# Reshaping a nanobody against a parvulin-like PPIase

Our target was a parvulin-like PPIase: MPSNKEAGFRNNTHREHTMAQAQARHILVEDEALCNELKTKIVGGEDFADVAREHSTCPSARSGGDLGSFGPGQMVPEFDTVVFSAELNEVQGPVKTQFGYHLIEVTSRSD

Our starting nanobody, numbered sequentially rather than by an antibody scheme, was: QVQLVETGGGLVQPGGSLRLSCAASGFSSDLYNMGWARQVPGKGLEWVSRIEKSGSTDYQDSVKGRFTISRDNAKSTVYLQMNSLKPEDTAVYYCAKLPGKSWIGNNLWGQGTQVTVSS

The predicted pose of the binder on its target:
Amino acid sequence: MPSNKEAGFRNNTHREHTMAQAQARHILVEDEALCNELKTKIVGGEDFADVAREHSTCPSARSGGDLGSFGPGQMVPEFDTVVFSAELNEVQGPVKTQFGYHLIEVTSRSD
Amino acid sequence: QVQLVETGGGLVQPGGSLRLSCAASGFSSDLYNMGWARQVPGKGLEWVSRIEKSGSTDYQDSVKGRFTISRDNAKSTVYLQMNSLKPEDTAVYYCAKLPGKSWIGNNLWGQGTQVTVSS
């Protein structure tokens, strides 16, 4: 029997986490050395979206790398782990997946 | 059973054309974003084209203007028309059901079809 006094329905471990959403953008390149170079440029002040438009091999490049909103488990595991644990608005990576090397920035996350 | 089956690959000369088909069964492909990716030997899996459930399309720059993605909702089939083929287009081509706008999602993949562009 669920109640506010029990770990059931007011518990935020299961139901709230299955409703979690994140928004992120990314840059995908095939070469790890290039990925590191691009990270350095962005940390040094170059605009993430402009770097994505110029260098990313993902079609999201045209939207500045924007991936829109998604929940846990919708992305490949390596990407998913980063998105749901990283600091917001900080560039992460390189992250390797079957697609290549990613720079990832989580722009919002609900929880 | 949810399944994607690609057909239409083969050997073609440079400058030639091929049309790939991706037949979906177990779901209606017009309700999902669908796409094509390819794998060149020795390289990672590379996205080629996407068609959103809205009908909006997108292409990797290297194929834009040469490849066209389309779908036939009555047949639950997605197509990739490939024109002006180059040797660098040689790859195994995979169809994918995308779990949203993501290119890097936990996609449902077909088994792939080989395209070889060679004289």
């Amino acid at each position: 029997m669920p109640s506010n006094k029990e770990a059931g329905f007011r518990n935020n471990t299961h139901r709230e986490h299955t409703m979690a959403q994140a928004q992120a953008r990314h840059i995908l390149v095939e070469d790890e050395a290039l990925c590191n170079e691009l990270k350095t440029k962005i940390v040094g002040g170059e605009d993430f979206a402009d770097v994505a438009r110029e260098h990313s091999t993902c079609p999201s490049a045209r939207s500045g790398g924007d991936l829109g909103s998604f929940g846990p488990g919708q992305m490949v595991p390596e990407f998913d782990t980063v998105v749901f644990s990283a600091e917001l608005n900080e560039v992460q990576g390189p992250v390797k997946t079957q697609f290549g090397y990613h720079l990832i920035e989580v722009t919002s996350r609900s929880d | 059973q949810v399944q994607l089956v690609e057909t239409g690959g083969g050997l073609v000369q440079p400058g030639g054309s091929l049309r790939l088909s991706c037949a979906a069964s177990g779901f209606s492909s017009d309700l999902y974003n669908m796409g094509w990716a390819r794998q060149v030997p020795g390289k990672g899996l590379e996205w080629v084209s996407r068609i959103e459930k809205s009908g909006s399309t997108d292409y990797q720059d290297s194929v834009k203007g040469r490849f066209t993605i389309s779908r036939d909702n009555a047949k639950s089939t997605v197509y990739l028309q490939m024109n002006s083929l180059k040797p660098e287009d040689t790859a195994v081509y995979y169809c994918a059901k995308l779990p949203g706008k993501s290119w890097i999602g936990n996609n449902l993949w077909g088994q792939g079809t080989q395209v070889t562009v060679s004289s």

However plausible they look, the structures and binding effects here were all computed, not measured.

## 1. W103->Q

We began in the binder's CDR3 loop, where W103->Q traded a large aromatic ring for a polar amide. The starting design, our first parent, had no reliable pose, so the tryptophan's contacts were unknown.

The replacement seemed to hurt predicted binding. The mutant could not be placed reliably either, leaving no contacts to explain why.

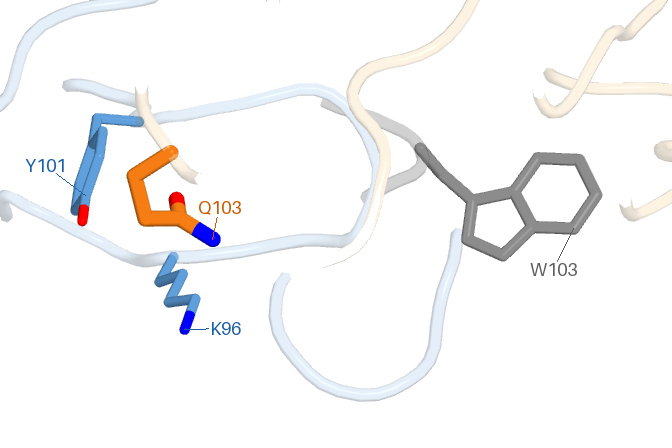
W103->Q near target K96 and Y101, with the parent laid onto the mutant's pose, the old side chain gray, the new one orange and target residues blue. Throughout, dashed lines are the polar contacts of just the one model drawn; only those that persist from model to model count as bonds in the text.

## 2. N106->S

Further along CDR3, N106->S shortened a polar side chain whose partners were also unknown.

Predicted affinity fell relative to the parent. With the pose still uncertain, we could say only that another small hydrogen-bonding residue apparently could not stand in for asparagine.

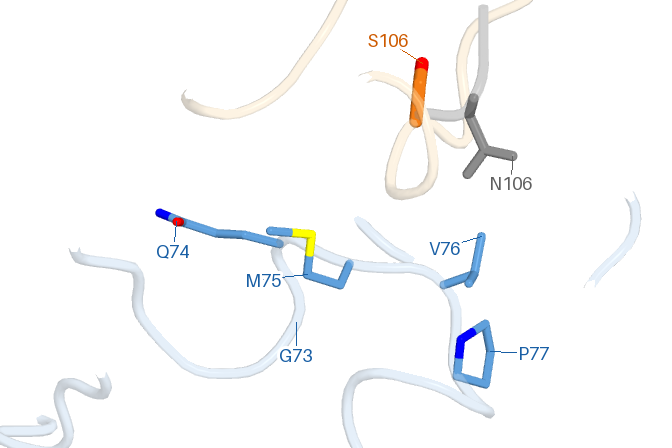
N106->S beside the target stretch from G73 to P77.

## 3. Y59->Q

Over in the binder's CDR2, Y59->Q put a flexible amide in place of a tyrosine with no established contacts.

This mutant was a weaker predicted binder than the parent. The ring may have supported the nanobody's own structure, but no dependable pose emerged to offer an explanation.

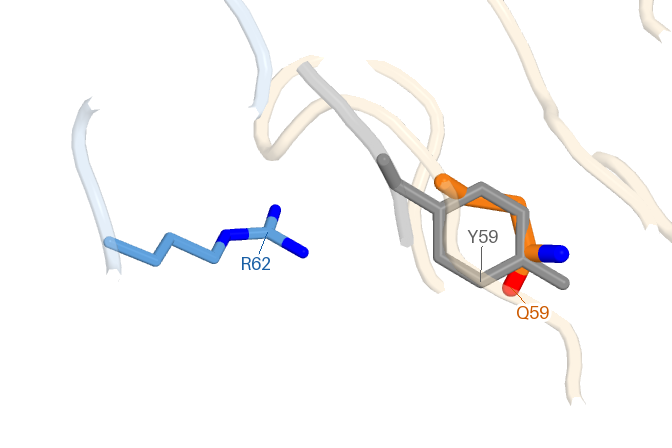
Y59->Q with target R62.

## 4. W103->Y

Back at the CDR3 tryptophan, whose surroundings remained unclear, W103->Y offered a smaller aromatic ring tipped with a hydroxyl.

In the prediction, the replacement appeared to hurt. The pose stayed unresolved, so simply shrinking the ring did not seem to be enough.

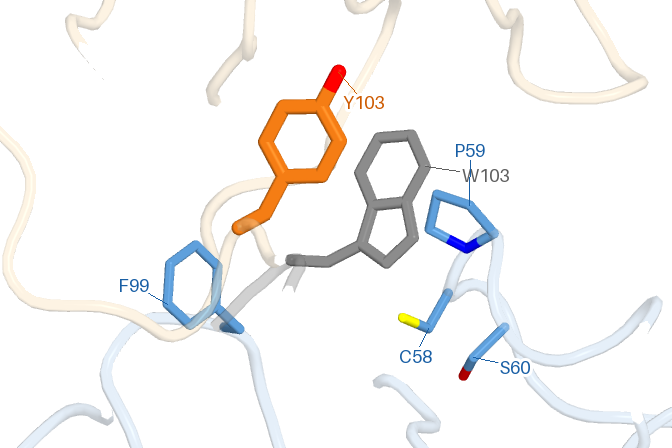
W103->Y with target C58, P59, S60 and F99.

## 5. W103->S

W103->S removed that same unplaced ring altogether and left the binder a short, polar side chain.

Computed affinity dropped below the parent's, again without a trustworthy pose. Losing nonpolar surface might have mattered, although we had no contacts to confirm it.

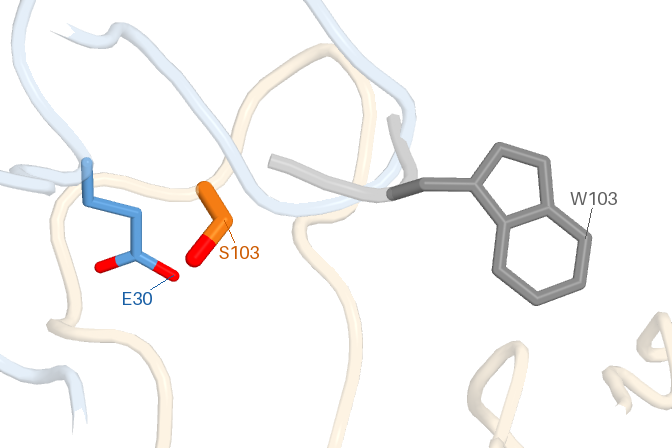
W103->S near target E30, with the parent laid onto the mutant's pose.

## 6. N106->W

With N106->W, a bulky indole took the place of the CDR3 asparagine, whose contacts were still undefined.

The mutant was predicted to bind more weakly than the parent. It settled into no clear pose, so we could not tell why both a smaller and a larger residue had fallen short.

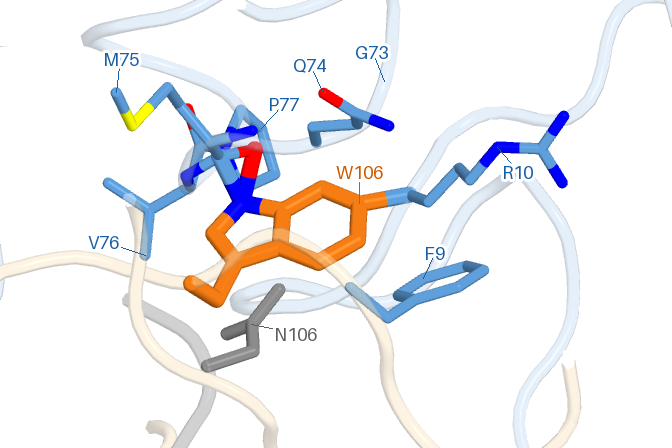
N106->W with target F9, R10 and G73 through P77.

## 7. W103->D

W103->D put a negative charge into CDR3, again replacing the tryptophan whose partners we could not assign.

This seemed to harm modelled binding, and the pose remained in doubt. A carboxylate is costly to pull out of water without a polar partner, though whether that happened here was guesswork.

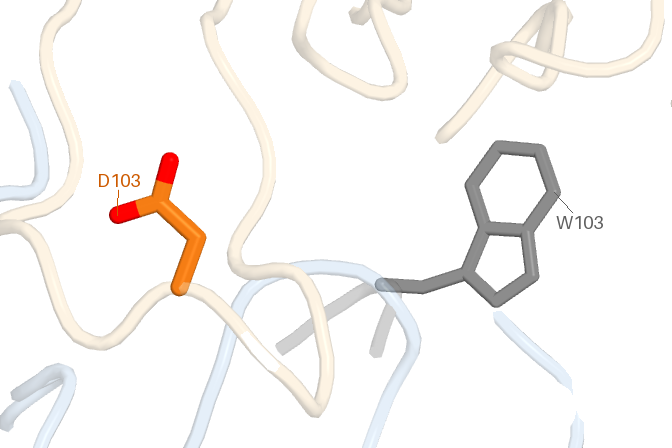
W103->D, with the parent laid onto the mutant's pose and no target residue near enough to draw.

## 8. W103->F

W103->F exchanged the binder's tryptophan, still without known contacts, for a single ring with no polar atoms.

Predicted affinity rose, and this mutant became the parent. We now had a credible pose, in which binder F103 rested against P59 in a target helix. Aromatic faces pack well against proline rings. Since tryptophan and tyrosine had both done less well, the likely preference was for a compact, wholly nonpolar ring.

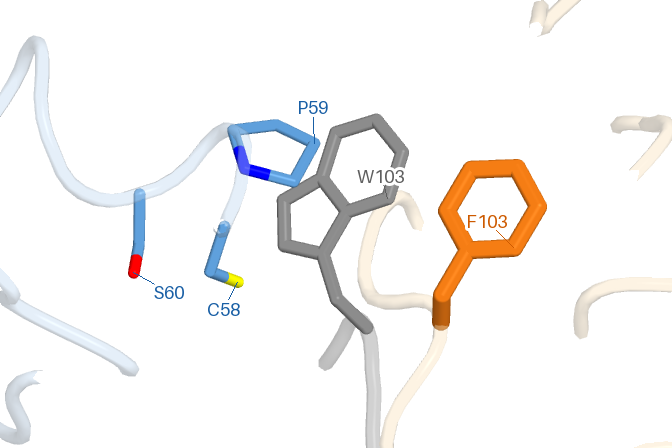
W103->F with target C58, P59 and S60.

## 9. S102->H

Next door in CDR3, S102->H replaced a serine that only grazed L67 on a target strand.

The mutant was a far stronger predicted binder, and we carried S102->H/W103->F forward as the parent. Binder H102 hydrogen-bonded to the backbone of target L67 and packed against target L67 and M75. Histidine probably did two jobs at once, with a ring nitrogen supplying the hydrogen bond while the flat ring covered nonpolar surface beyond serine's reach.

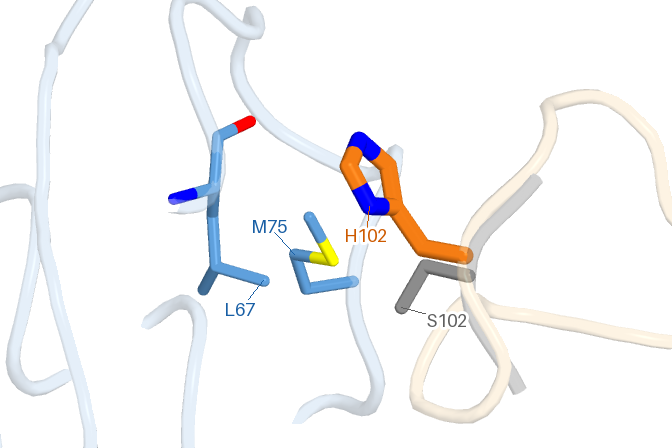
S102->H with target L67 and M75, the earlier binder laid onto the mutant's pose.

## 10. G105->N

G105->N added a side chain to a CDR3 glycine that lay lightly against target Q74, M75 and V76.

The replacement seemed to hurt predicted binding badly, and the pose became unreliable. Glycine fits tight spaces and allows unusual backbone angles, and either property might have let the two loops approach so closely.

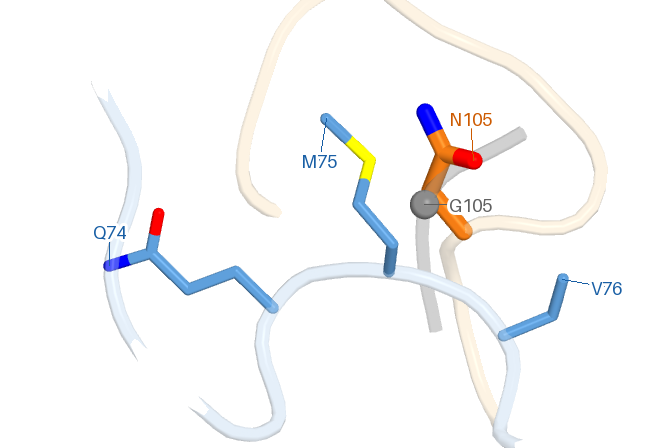
G105->N with target Q74, M75 and V76, the mutant laid onto the parent's pose.

## 11. F103->M

F103->M swapped a rigid ring for a flexible, nonpolar chain. In the current parent, binder F103 only brushed target P59 and F99.

Computed affinity fell sharply. Methionine kept a faint contact with target F99 but none with P59. Ring shape may have mattered, perhaps in supporting CDR3, because such light contacts hardly explained so large a loss.

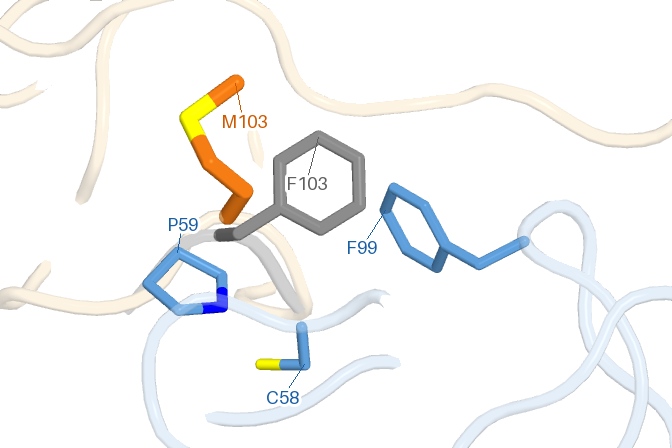
F103->M with target C58, P59 and F99.

## 12. H102->V

H102->V put a branched hydrocarbon in place of the binder histidine that bonded to the target's L67 backbone and lay against L67 and M75.

This mutant was a much weaker predicted binder than the parent and had no convincing pose. Valine's side chain is shorter and cannot hydrogen-bond, which suggested that this site needed reach and a polar atom as well as packing.

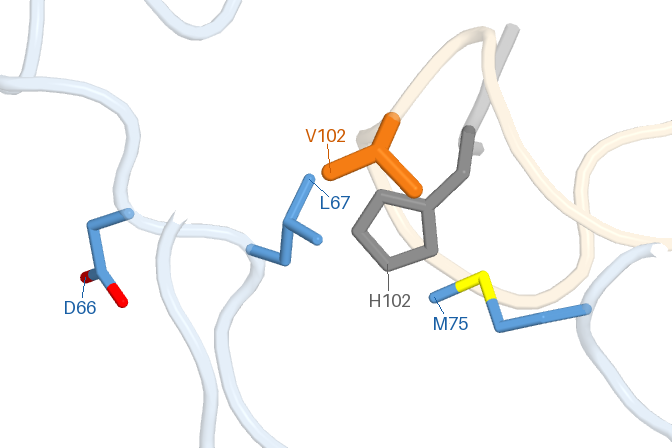
H102->V with target D66, L67 and M75.

## 13. N107->Y

N107->Y enlarged a CDR3 residue that made only glancing contact with S3 and N4, near the target's N-terminus.

The replacement appeared to do serious harm to modelled binding, and no firm pose remained. Those slight contacts did not account for it. Perhaps the larger ring disturbed the shape of the binder's loop.

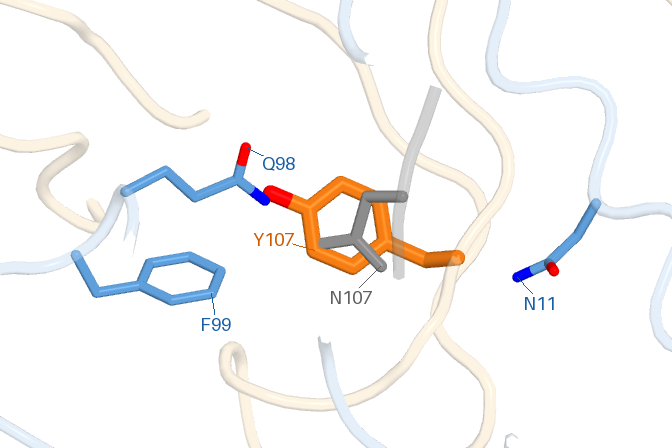
N107->Y with target N11, Q98 and F99.

## 14. F103->Y

F103->Y added just a hydroxyl to the binder ring that skimmed target P59 and F99.

Predicted affinity dropped steeply from the parent's, and the pose became uncertain. The hydroxyl may have crowded its neighbours or been buried without a partner. Tyrosine had now trailed phenylalanine in two different backgrounds.

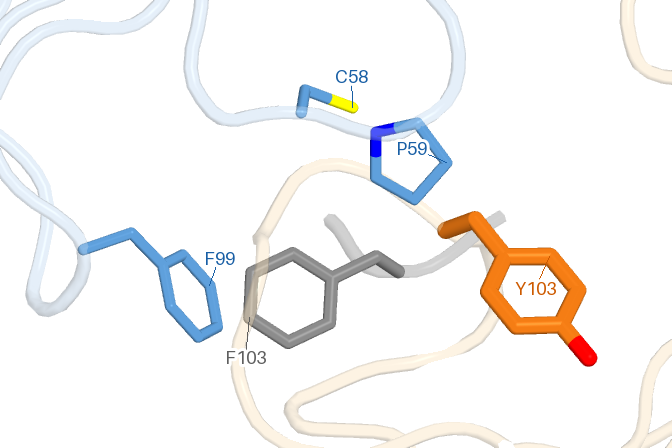
F103->Y with target C58, P59 and F99.

## 15. N106->W

N106->W came up again, this time in a parent with a defined interface. Binder N106 hydrogen-bonded to the backbone of target G73, while its own backbone paired with that of target Q74.

The mutant was predicted to be a far weaker binder and could not be placed with confidence. An indole was plausibly too bulky for a spot where the two backbones met.

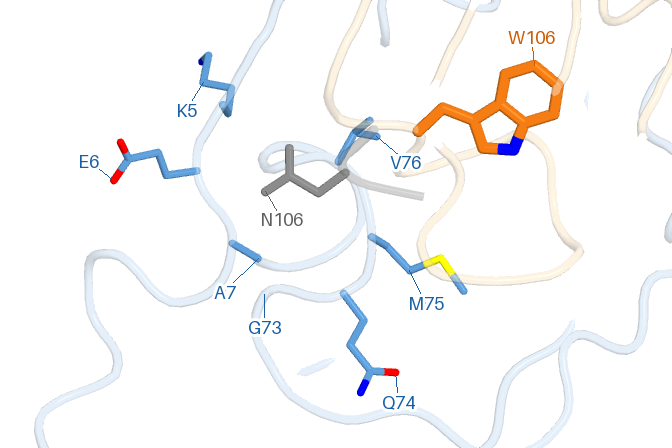
N106->W with target K5 through A7 and G73 through V76, the mutant laid onto the parent's pose.

## 16. P99->N

Near the start of CDR3, P99->N replaced a binder proline that had no consistent contact with the target.

The replacement seemed to help predicted binding, making P99->N/S102->H/W103->F the parent. Binder N99 lightly touched target G73 and Q74, while binder I104 lost its packing against the target's H102. Those shifts did not clearly explain the gain. One possibility was that removing proline's backbone constraint let the loop sit more comfortably.

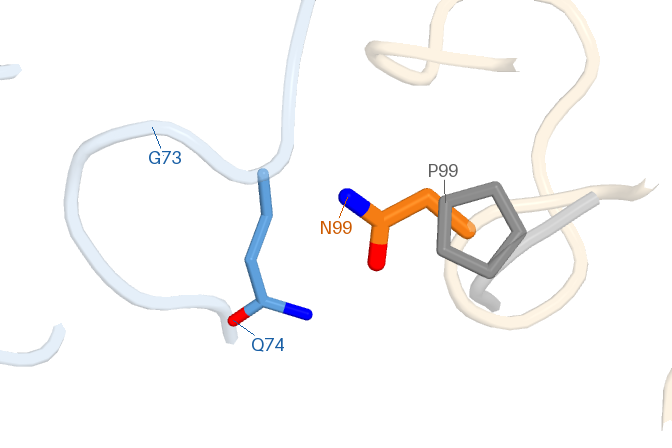
P99->N with target G73 and Q74.

## 17. N106->F

N106->F introduced a phenyl ring where the binder's asparagine still shared a backbone hydrogen bond with target Q74.

Expected affinity fell far below the parent's, and the pose was no longer dependable. A backbone bond can still depend on the side chain beside it. Since serine and tryptophan had also lost out, asparagine's particular size and polarity may have held the loop in shape.

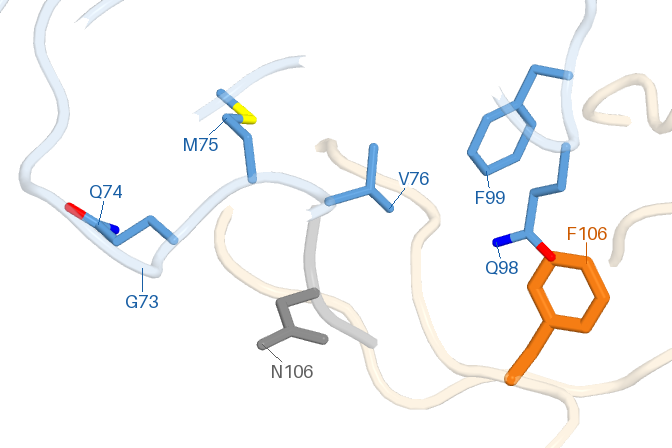
N106->F with target G73 through V76, Q98 and F99, the mutant laid onto the parent's pose.

## 18. Y59->F

In CDR2, Y59->F removed the hydroxyl from a binder tyrosine in marginal contact with target R62.

The mutant was about the same as the parent in predicted binding, so the parent stayed. Binder F59 made a hydrogen bond to target R62 through its own backbone, with no evident benefit. The hydroxyl looked dispensable, while the earlier glutamine result hinted that the ring mattered.

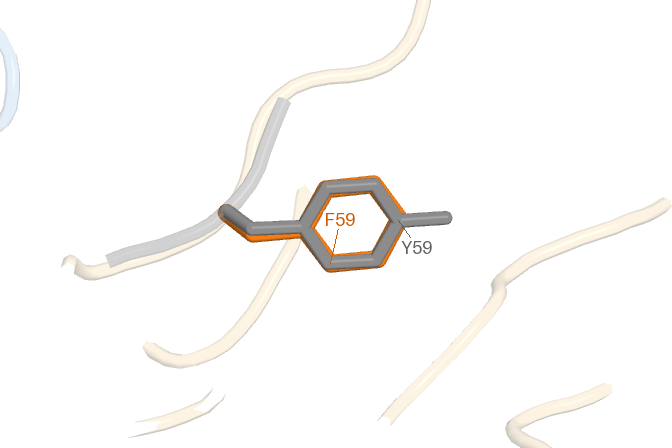
Y59->F, with no target residue near enough to draw.

## 19. I104->L

I104->L moved a side-chain branch in CDR3. Binder I104 nestled among target H26, L67, M75, F79 and F99, and its backbone hydrogen-bonded to that of target V76.

The replacement seemed to hurt computed binding. Leucine kept the backbone bond and the packing against target H26, F79 and F99, but exchanged L67 and M75 for the target's H102. Elsewhere, binder F103 settled against target F99, and binder G44 lost its backbone hydrogen bond to target E30. The pocket apparently distinguished shapes of equal size, with leucine perhaps shifting how the nanobody sat.

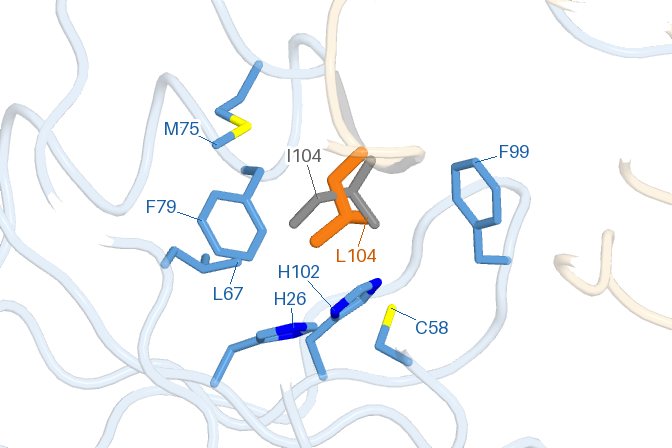
I104->L with target H26, C58, L67, M75, F79, F99 and H102.

## What the predictions favored

The best design overall carried P99->N/S102->H/W103->F. It had a confidently modelled interface and was predicted to bind far better than the start.

Its sequence was: QVQLVETGGGLVQPGGSLRLSCAASGFSSDLYNMGWARQVPGKGLEWVSRIEKSGSTDYQDSVKGRFTISRDNAKSTVYLQMNSLKPEDTAVYYCAKLNGKHFIGNNLWGQGTQVTVSS

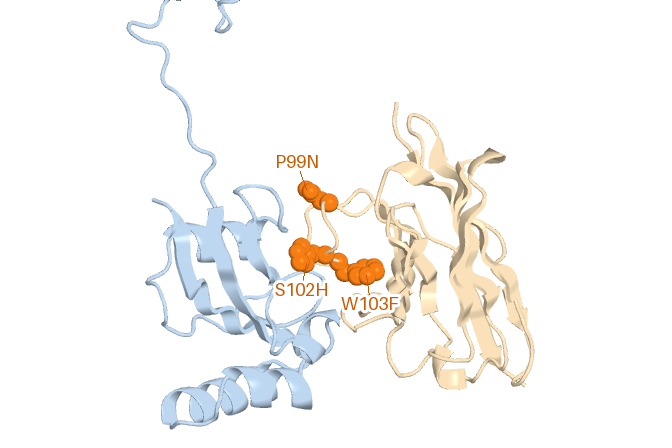
The whole final complex, with the target pale blue, the binder pale orange and side chains that differ from the start as orange spheres.

So what did this target want? In CDR3, the predictions favored isoleucine at 104 to fill the largely nonpolar pocket, and histidine at 102 to combine packing with a hydrogen bond to the target's L67 backbone. Between them they favored phenylalanine at 103. Glycine at 105 and asparagine at 106 probably helped the binder's backbone pair with target V76 and Q74, and asparagine was preferred to proline at binder position 99.

The modelled interface also reached well beyond that loop. In the binder's framework, K43 and G44 met target E30, and W47 lay against target P59. Binder L45 paired backbones with target Q98 and packed against Q98 and F99, while binder W109 also covered target F99. In CDR2, D58 formed a salt bridge with target R62. None of these binder positions was varied, so their preferences remained untested.

As for what to avoid, the predictions went against polar or flexible substitutes at binder position 103, a short side chain at 102, asparagine at 105, and aromatic bulk at 106 or 107. Even an added hydroxyl at 103 or a shifted branch at 104 carried a predicted cost. They favored a close match in shape, with room for the two backbones to meet.